# Mutating a minibinder against a Death-on-curing family protein

The target is a Death-on-curing family protein from Pseudomonadota.

Target sequence: MSTPLDIDAVVLINEALTGNRCSEERKQRVGGCLSSYSYYDTVREQITSIVVSLLKGHFFQDGNKRTALAIYLDLCQNNGIKFLSDQDRLGDVLIDIAANQRGITENTRLLFPD

Starting minibinder: MSLEELIKKYGKNFTKEEVKIREKALKALLNPVNFKGFPEDEEILKELVARVLKGDRKEKDIYDEFKKIYGKEYFKN

Backbone model:
């Protein structure tokens, strides 16, 4: 991605959505767990990797899906990527990704069907 | 409002990087999908964020106002 993932922004978004303060230990764990997205070659795969990690990684006590949604939208907007704009469909896709074991290619097709 | 304008207007209480982080969070929260036909609520939240950056408000106020505006529980954990 031309704009790197900002871990402090991820934590701030979760804090804003939930009203819960994140400890420094949790911030460090989130940062460590989200560092591997650059392994993938495409921006869409990189965004997908981050979103899937937020959905499945249990990084936060609360608001993991809402945080993943906000980060998906932020990353798409910042990188000029068209996002899945039907809010109801996007919600269902995120729930489905969280509930199932899939690879990056299949999850990327779900988040970027075009 | 650009990041530079936010830094010039409100950045006295935050470093340049801290303002940038908060602007990114604001952009994510203010995505039009979240405000389905209520653009005036977006302007209220923008003003609240500007006041937090200036030091007139606490970050908790962003949380409380966003919950009041956003309303939907579609994506609760």
């Amino acid at each position: 991605m031309s704009t790197p993932l900002d871990i402090d922004a991820v934590v701030l978004i979760n804090e804003a959505l939930t009203g819960n303060r994140c400890s420094e230990e949790r911030k460090q764990r989130v940062g460590g767990c989200l560092s591997s997205y650059s392994y993938y070659d495409t921006v869409r795969e990189q965004i997908t990797s981050i979103v899937v990690s937020l959905l499945k990684g249990h990084f936060f006590q609360d608001g993991n899906k809402r945080t993943a949604l906000a980060i998906y939208l932020d990353l798409c907007q910042n990188n000029g990527i068209k996002f899945l704009s039907d809010q109801d469909r996007l919600g269902d896709v995120l729930i489905d990704i969280a509930a199932n074991q899939r690879g990056i290619t299949e999850n990327t097709r779900l988040l970027f069907p075009d | 409002m650009s990041l530079e304008e936010l830094i010039k207007k409100y950045g006295k209480n935050f470093t340049k990087e801290e303002v940038k982080i908060r602007e990114k969070a604001l952009k994510a929260l203010l995505n039009p999908v979240n405000f389905k036909g209520f653009p005036e609520d977006e302007e209220i939240l923008k003003e609240l964020v500007a006041r937090v950056l200036k030091g007139d408000r606490k970050e908790k106020d962003i949380y409380d106002e966003f919950k009041k505006i956003y309303g939907k529980e579609y994506f609760k954990n």

Every structure and outcome we discuss is computed, and none has been measured in an experiment.

## Round 1: N31E, V33L and L53F

We begin with N31E, V33L and L53F, and predicted binding is weaker than for the starting design, our incumbent. In the binder's second helix, Asn31 originally rests on the target's Leu73 and Val33 on its Phe83, while Leu53, in the third helix, makes no lasting contact. The variant cannot be placed reliably, so we have no new contacts to read.

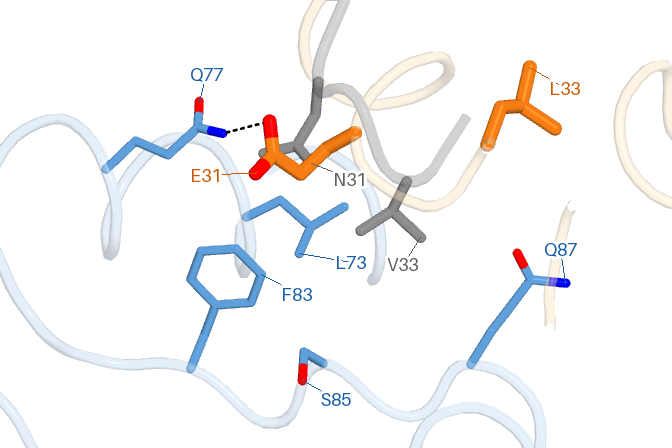
N31E and V33L near target Leu73 and Phe83, with old side chains gray, new ones orange and target residues blue. These views use one predicted model apiece and draw its polar contacts as dashes; the text counts only contacts that most of the models share.

## Round 2: A28G, Y74H and F75L

Together, A28G, Y74H and F75L give a predicted loss. In the incumbent, Ala28 touches the target's Asp74. In the binder's tail, Tyr74 meets target Gln87 and hydrogen-bonds to Asp88, and Phe75 lies against Arg66 and Leu69. All three side chains shrink, which may cost packing, but the variant's position is uncertain.

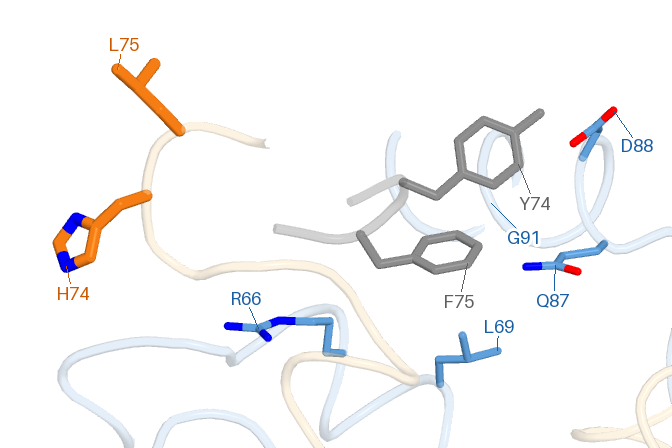
Y74H and F75L, overlaid on the earlier pose, with target Arg66, Leu69, Gln87 and Asp88.

## Round 3: R22L and F75L

The pair R22L and F75L is disfavored by the calculation. Binder Arg22 lies against the target's Leu12, so leucine might seem a natural substitute, but the tail also loses its ring beside Arg66 and Leu69. No dependable pose emerges, and we cannot separate the two effects.

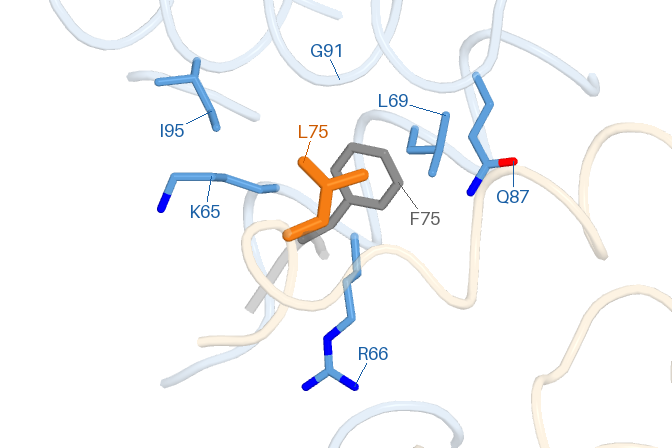
F75L with target Lys65, Arg66 and Leu69.

## Round 4: R22W

On its own, R22W is expected to reduce affinity, and the binding mode becomes unclear. Both hydrophobic replacements at this position have now appeared in losing variants. Perhaps arginine suits the site because its flexible stem can cover target Leu12 while its charged tip stays in water.

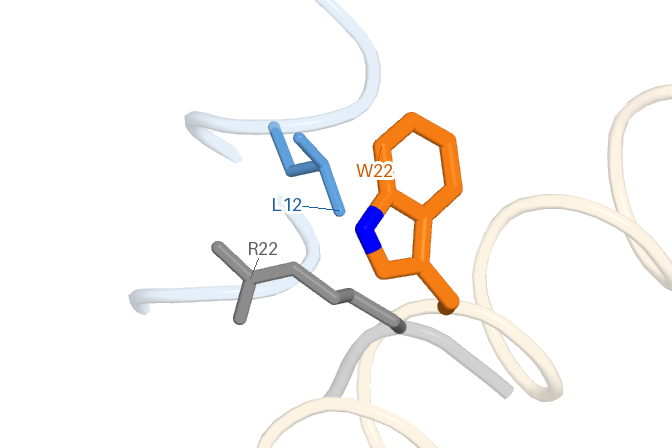
R22W beside target Leu12.

## Round 5: N31S and F75H

With N31S and F75H, the result is a predicted loss. Serine shortens the binder's reach toward target Leu73, and histidine offers Leu69 a more polar ring than phenylalanine does. Either could matter, though we have no trustworthy complex in which to check.

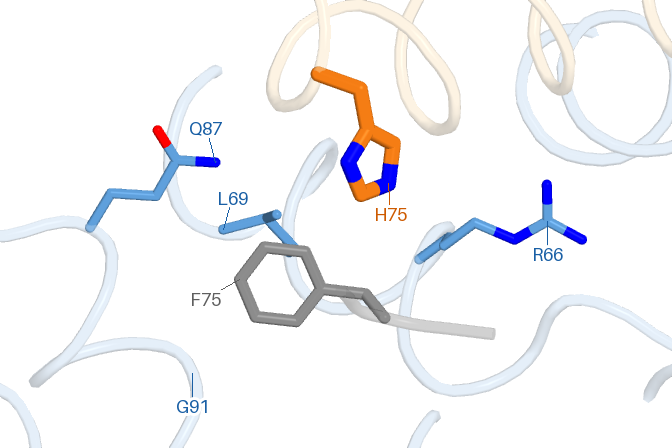
F75H, superimposed on the earlier pose, with target Arg66 and Leu69.

## Round 6: A25L and K27R

Predicted binding is much weaker with A25L and K27R. Binder Ala25 sits against the target's Leu12, whereas Lys27 has no regular partner. Crowding by the larger leucine is a plausible cause, but the mutations arrive together and the pose is unresolved.

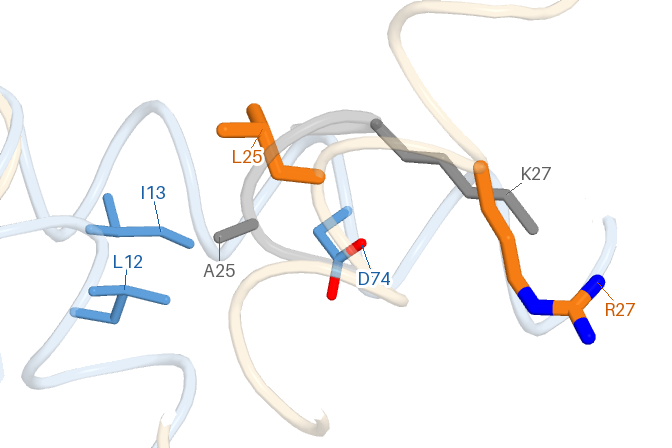
A25L and K27R, overlaid on the earlier pose, with target Leu12, Ile13 and Asp74.

## Round 7: N31D

The single mutation N31D is computed to be unfavorable, and it leaves the docking uncertain. Aspartate has nearly the shape of asparagine, but adds a negative charge and gives up a hydrogen-bond donor. That may be a poor exchange beside the target's nonpolar Leu73.

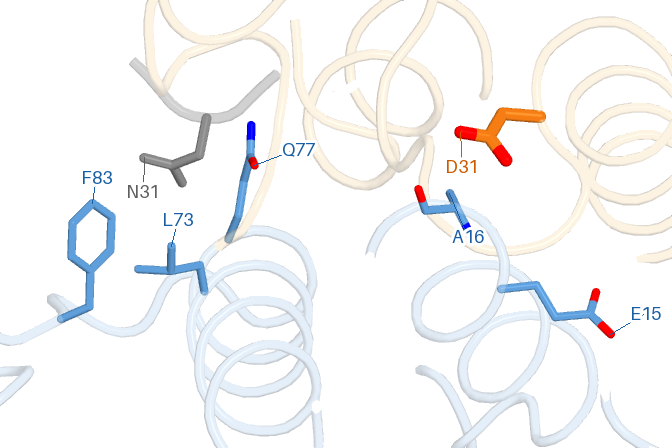
N31D, set onto the earlier pose, with target Leu73, Gln77 and Phe83.

## Round 8: V33D, Y63N and Y74Q

The calculation disfavors V33D, Y63N and Y74Q in combination. A charge replaces the valine on target Phe83, and the tail loses the tyrosine that hydrogen-bonds to Asp88. Tyr63, in the binder's fourth helix, has no persistent target contact but could support the fold. Without a clear pose, these remain possibilities.

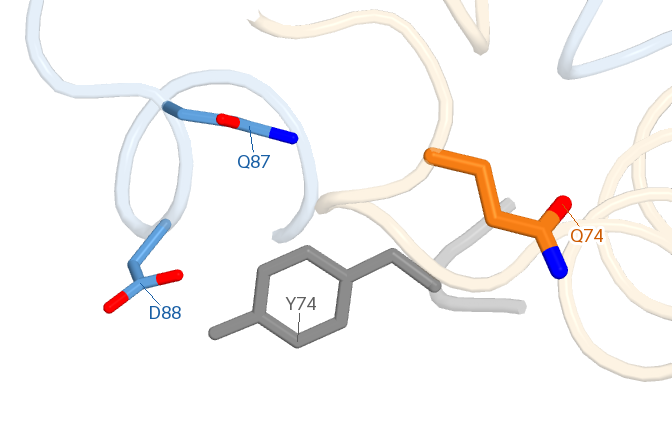
Y74Q, overlaid on the earlier pose, with target Gln87 and Asp88.

## Round 9: N31Y and V33L

N31Y with V33L is expected to reduce affinity. Both enlarge the binder's surface facing target Leu73 and Phe83, yet no convincing arrangement results. Notice that every variant replacing Asn31 so far has lost, whether the new side chain is acidic, small or aromatic.

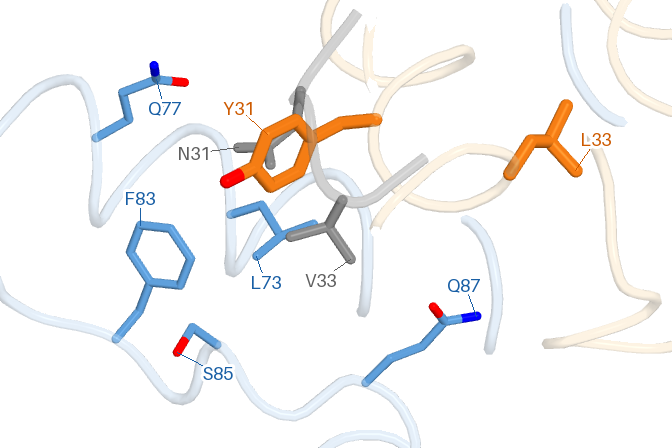
N31Y and V33L with target Leu73, Gln77 and Phe83.

## Round 10: V33Y

V33Y brings a large predicted gain and becomes the incumbent. Where valine touches only the target's Phe83, tyrosine spans Leu73, Phe83 and Ser85. The binder also shifts, and its Lys24 and Lys36 form salt bridges with target Asp6 and Asp88, respectively.

The ring probably covers this largely nonpolar patch better than valine, and better than the leucine or aspartate tried alongside other mutations. Some of the benefit may come from the new pose.

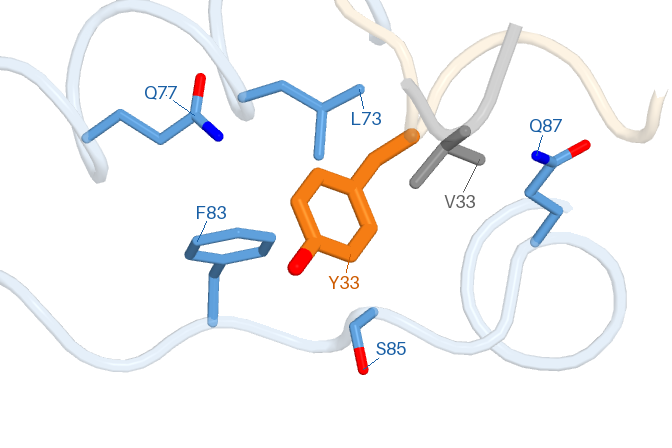
V33Y with target Leu73, Phe83 and Ser85.

## Round 11: Y33I and R51E

Against this incumbent, Y33I and R51E give a large predicted loss. Isoleucine removes the ring we just gained. Meanwhile Arg51, in the binder's third helix, has been touching target Ala16 and Gly19 and hydrogen-bonding to the Ala16 backbone. Glutamate cannot donate such a bond. The variant has no reliable placement, and either mutation could be responsible.

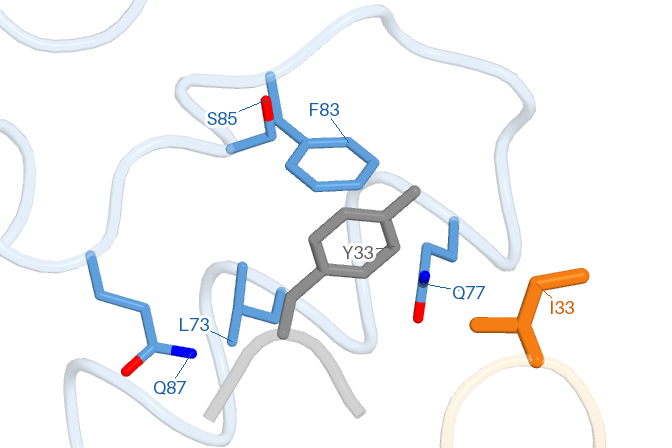
Y33I, superimposed on the earlier pose, with target Leu73, Phe83 and Ser85.

## Round 12: I21E

I21E is expected to reduce affinity sharply. Ile21, in the binder's second helix, lies against the target's Asp8 and Ala9, with Asp6 nearby. Glutamate brings a negative charge to this acidic spot and removes nonpolar surface. Repulsion is a reasonable inference, although the new geometry is undetermined.

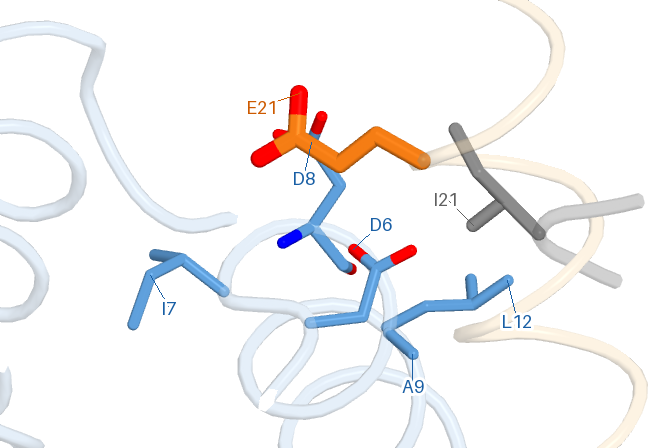
I21E, overlaid on the earlier pose, with target Asp6, Asp8 and Ala9.

## Round 13: L29I, N34T and F35S

L29I, N34T and F35S are strongly disfavored by the calculation, which finds no settled pose. Binder Leu29 nestles against target Ile13 and Leu17. Asn34 only grazes Leu69, Ala70, Leu73 and Gln87, and Phe35 just brushes Gln87. Isoleucine and threonine branch close to the backbone and may strain the helix, while serine discards a ring.

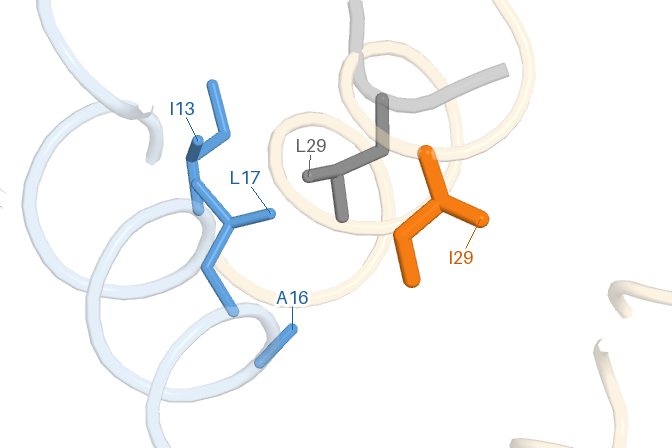
L29I, set onto the earlier pose, with target Ile13, Ala16 and Leu17.

## Round 14: F35V

With F35V alone, predicted binding is far weaker and the pose is again in doubt. The faint contact of Phe35 with target Gln87 does not explain so large an effect. Since serine here also appears in a heavy loss, the ring may help shape the binder itself.

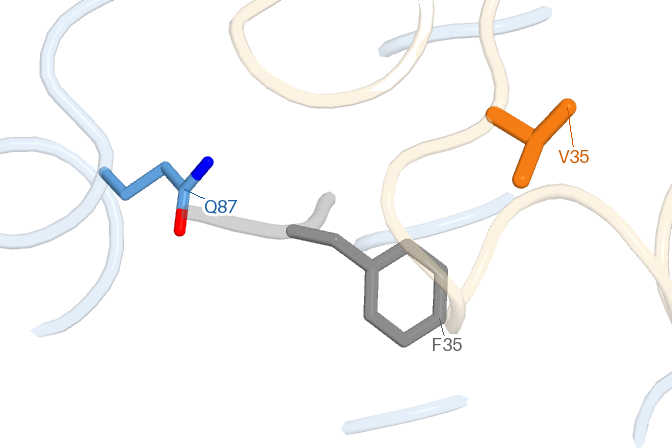
F35V, overlaid on the earlier pose, with target Gln87.

## Round 15: K24Q and P32Y

K24Q and P32Y are computed to be favorable, and we carry both forward. Binder position 24 gives up its salt bridge with target Asp6 and now rests on Ala9. Pro32 has no stable target contact, whereas Tyr32 reaches Leu17, Leu69 and Ala70, bridging two target helices.

The pose shifts again. Binder Ile21 picks up Asp6, Tyr33 leaves Leu73, Phe83 and Ser85, and Phe35 takes over on Leu73 and Phe83. The added nonpolar packing may outweigh the lost salt bridge, but neither mutation is tested alone.

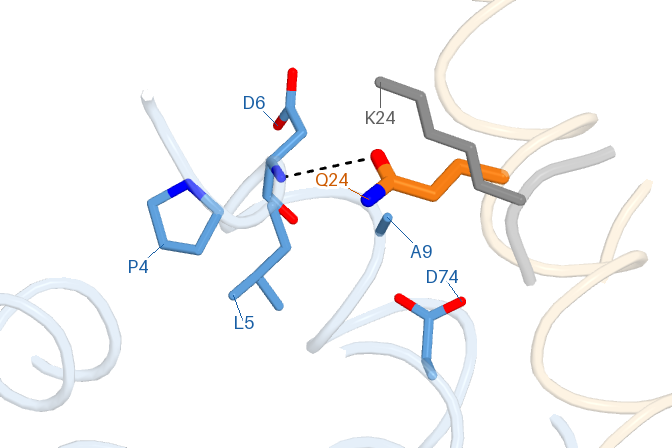
K24Q with target Asp6 and Ala9.

## Round 16: I21V, Y33L and K58E

I21V, Y33L and K58E are expected to enhance affinity, and this variant replaces the incumbent. Val21 keeps the target's Asp8 and Ala9 but releases Asp6. Tyr33 by now only skims Leu17, and Leu33 has no consistent contact, which may be why the ring has become dispensable. In a binder loop, position 58 goes from no steady contact to lightly touching target Gly19.

Elsewhere, binder Leu29 gains Ala16, Lys36 gains Gln87, and Asp61 forms a backbone-to-backbone hydrogen bond with Thr18, while Arg51 loses Gly19. We cannot credit any one mutation.

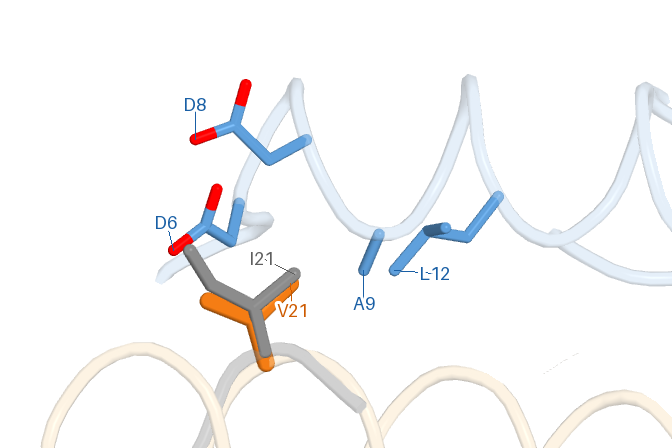
I21V with target Asp6, Asp8 and Ala9.

## What this target wants from a binder

The best design overall comes from round 16, with a confidently modelled interface and much stronger predicted binding than the start. It carries I21V, K24Q, P32Y, K58E and Leu33, reached by way of tyrosine.

Its sequence is: MSLEELIKKYGKNFTKEEVKVREQALKALLNYLNFKGFPEDEEILKELVARVLKGDREEKDIYDEFKKIYGKEYFKN

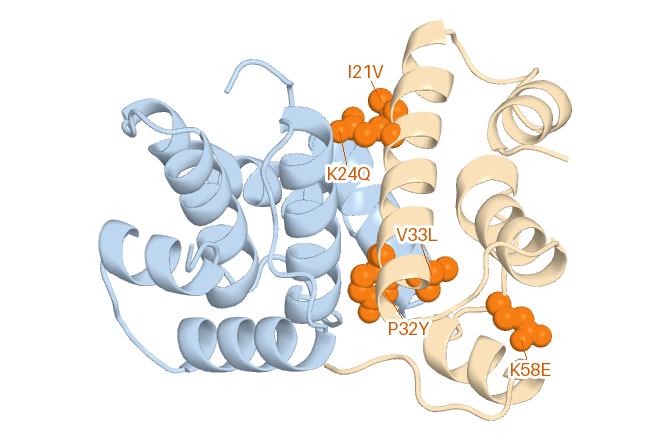
The whole final complex, with the target pale blue, the binder pale orange and side chains that differ from the start as orange spheres.

The predictions favor a binder whose second helix lays mostly nonpolar surface along the target's helices. Val21, the stems of Arg22 and Gln24, the small Ala25 and Ala28, and Leu29 follow the target face from Asp8 to Leu17. Aromatic rings cover the adjoining surface: Tyr32 meets Leu17, Arg66, Leu69 and Ala70, and Phe35 meets Leu69, Leu73, Phe83, Ser85, Gln87 and Leu90. Position 33 seems to need a ring only while it faces that patch, and the tail's Tyr74 and Phe75 no longer feature in the interface.

Around this core, the modelled complex uses polar partners. Binder Asn31 hydrogen-bonds to Gln77, Lys36 to Gln87, and Arg51 to the Ala16 backbone. Binder Asp61 and Ile62 pair backbone to backbone with Thr18 and Leu17, respectively. Asp61 also forms a salt bridge with Arg66, although it sits close to the like charge of target Asp62.

Single mutations argue against an acid at binder position 21 or 31, tryptophan at 22, and valine in place of Phe35. Combined mutations suggest, less firmly, avoiding bulk at 25 and charge reversal at 51. Above all, the predictions favor keeping the target's Leu73 and Phe83 covered by an aromatic ring, and the position that supplies it can change as the binder shifts.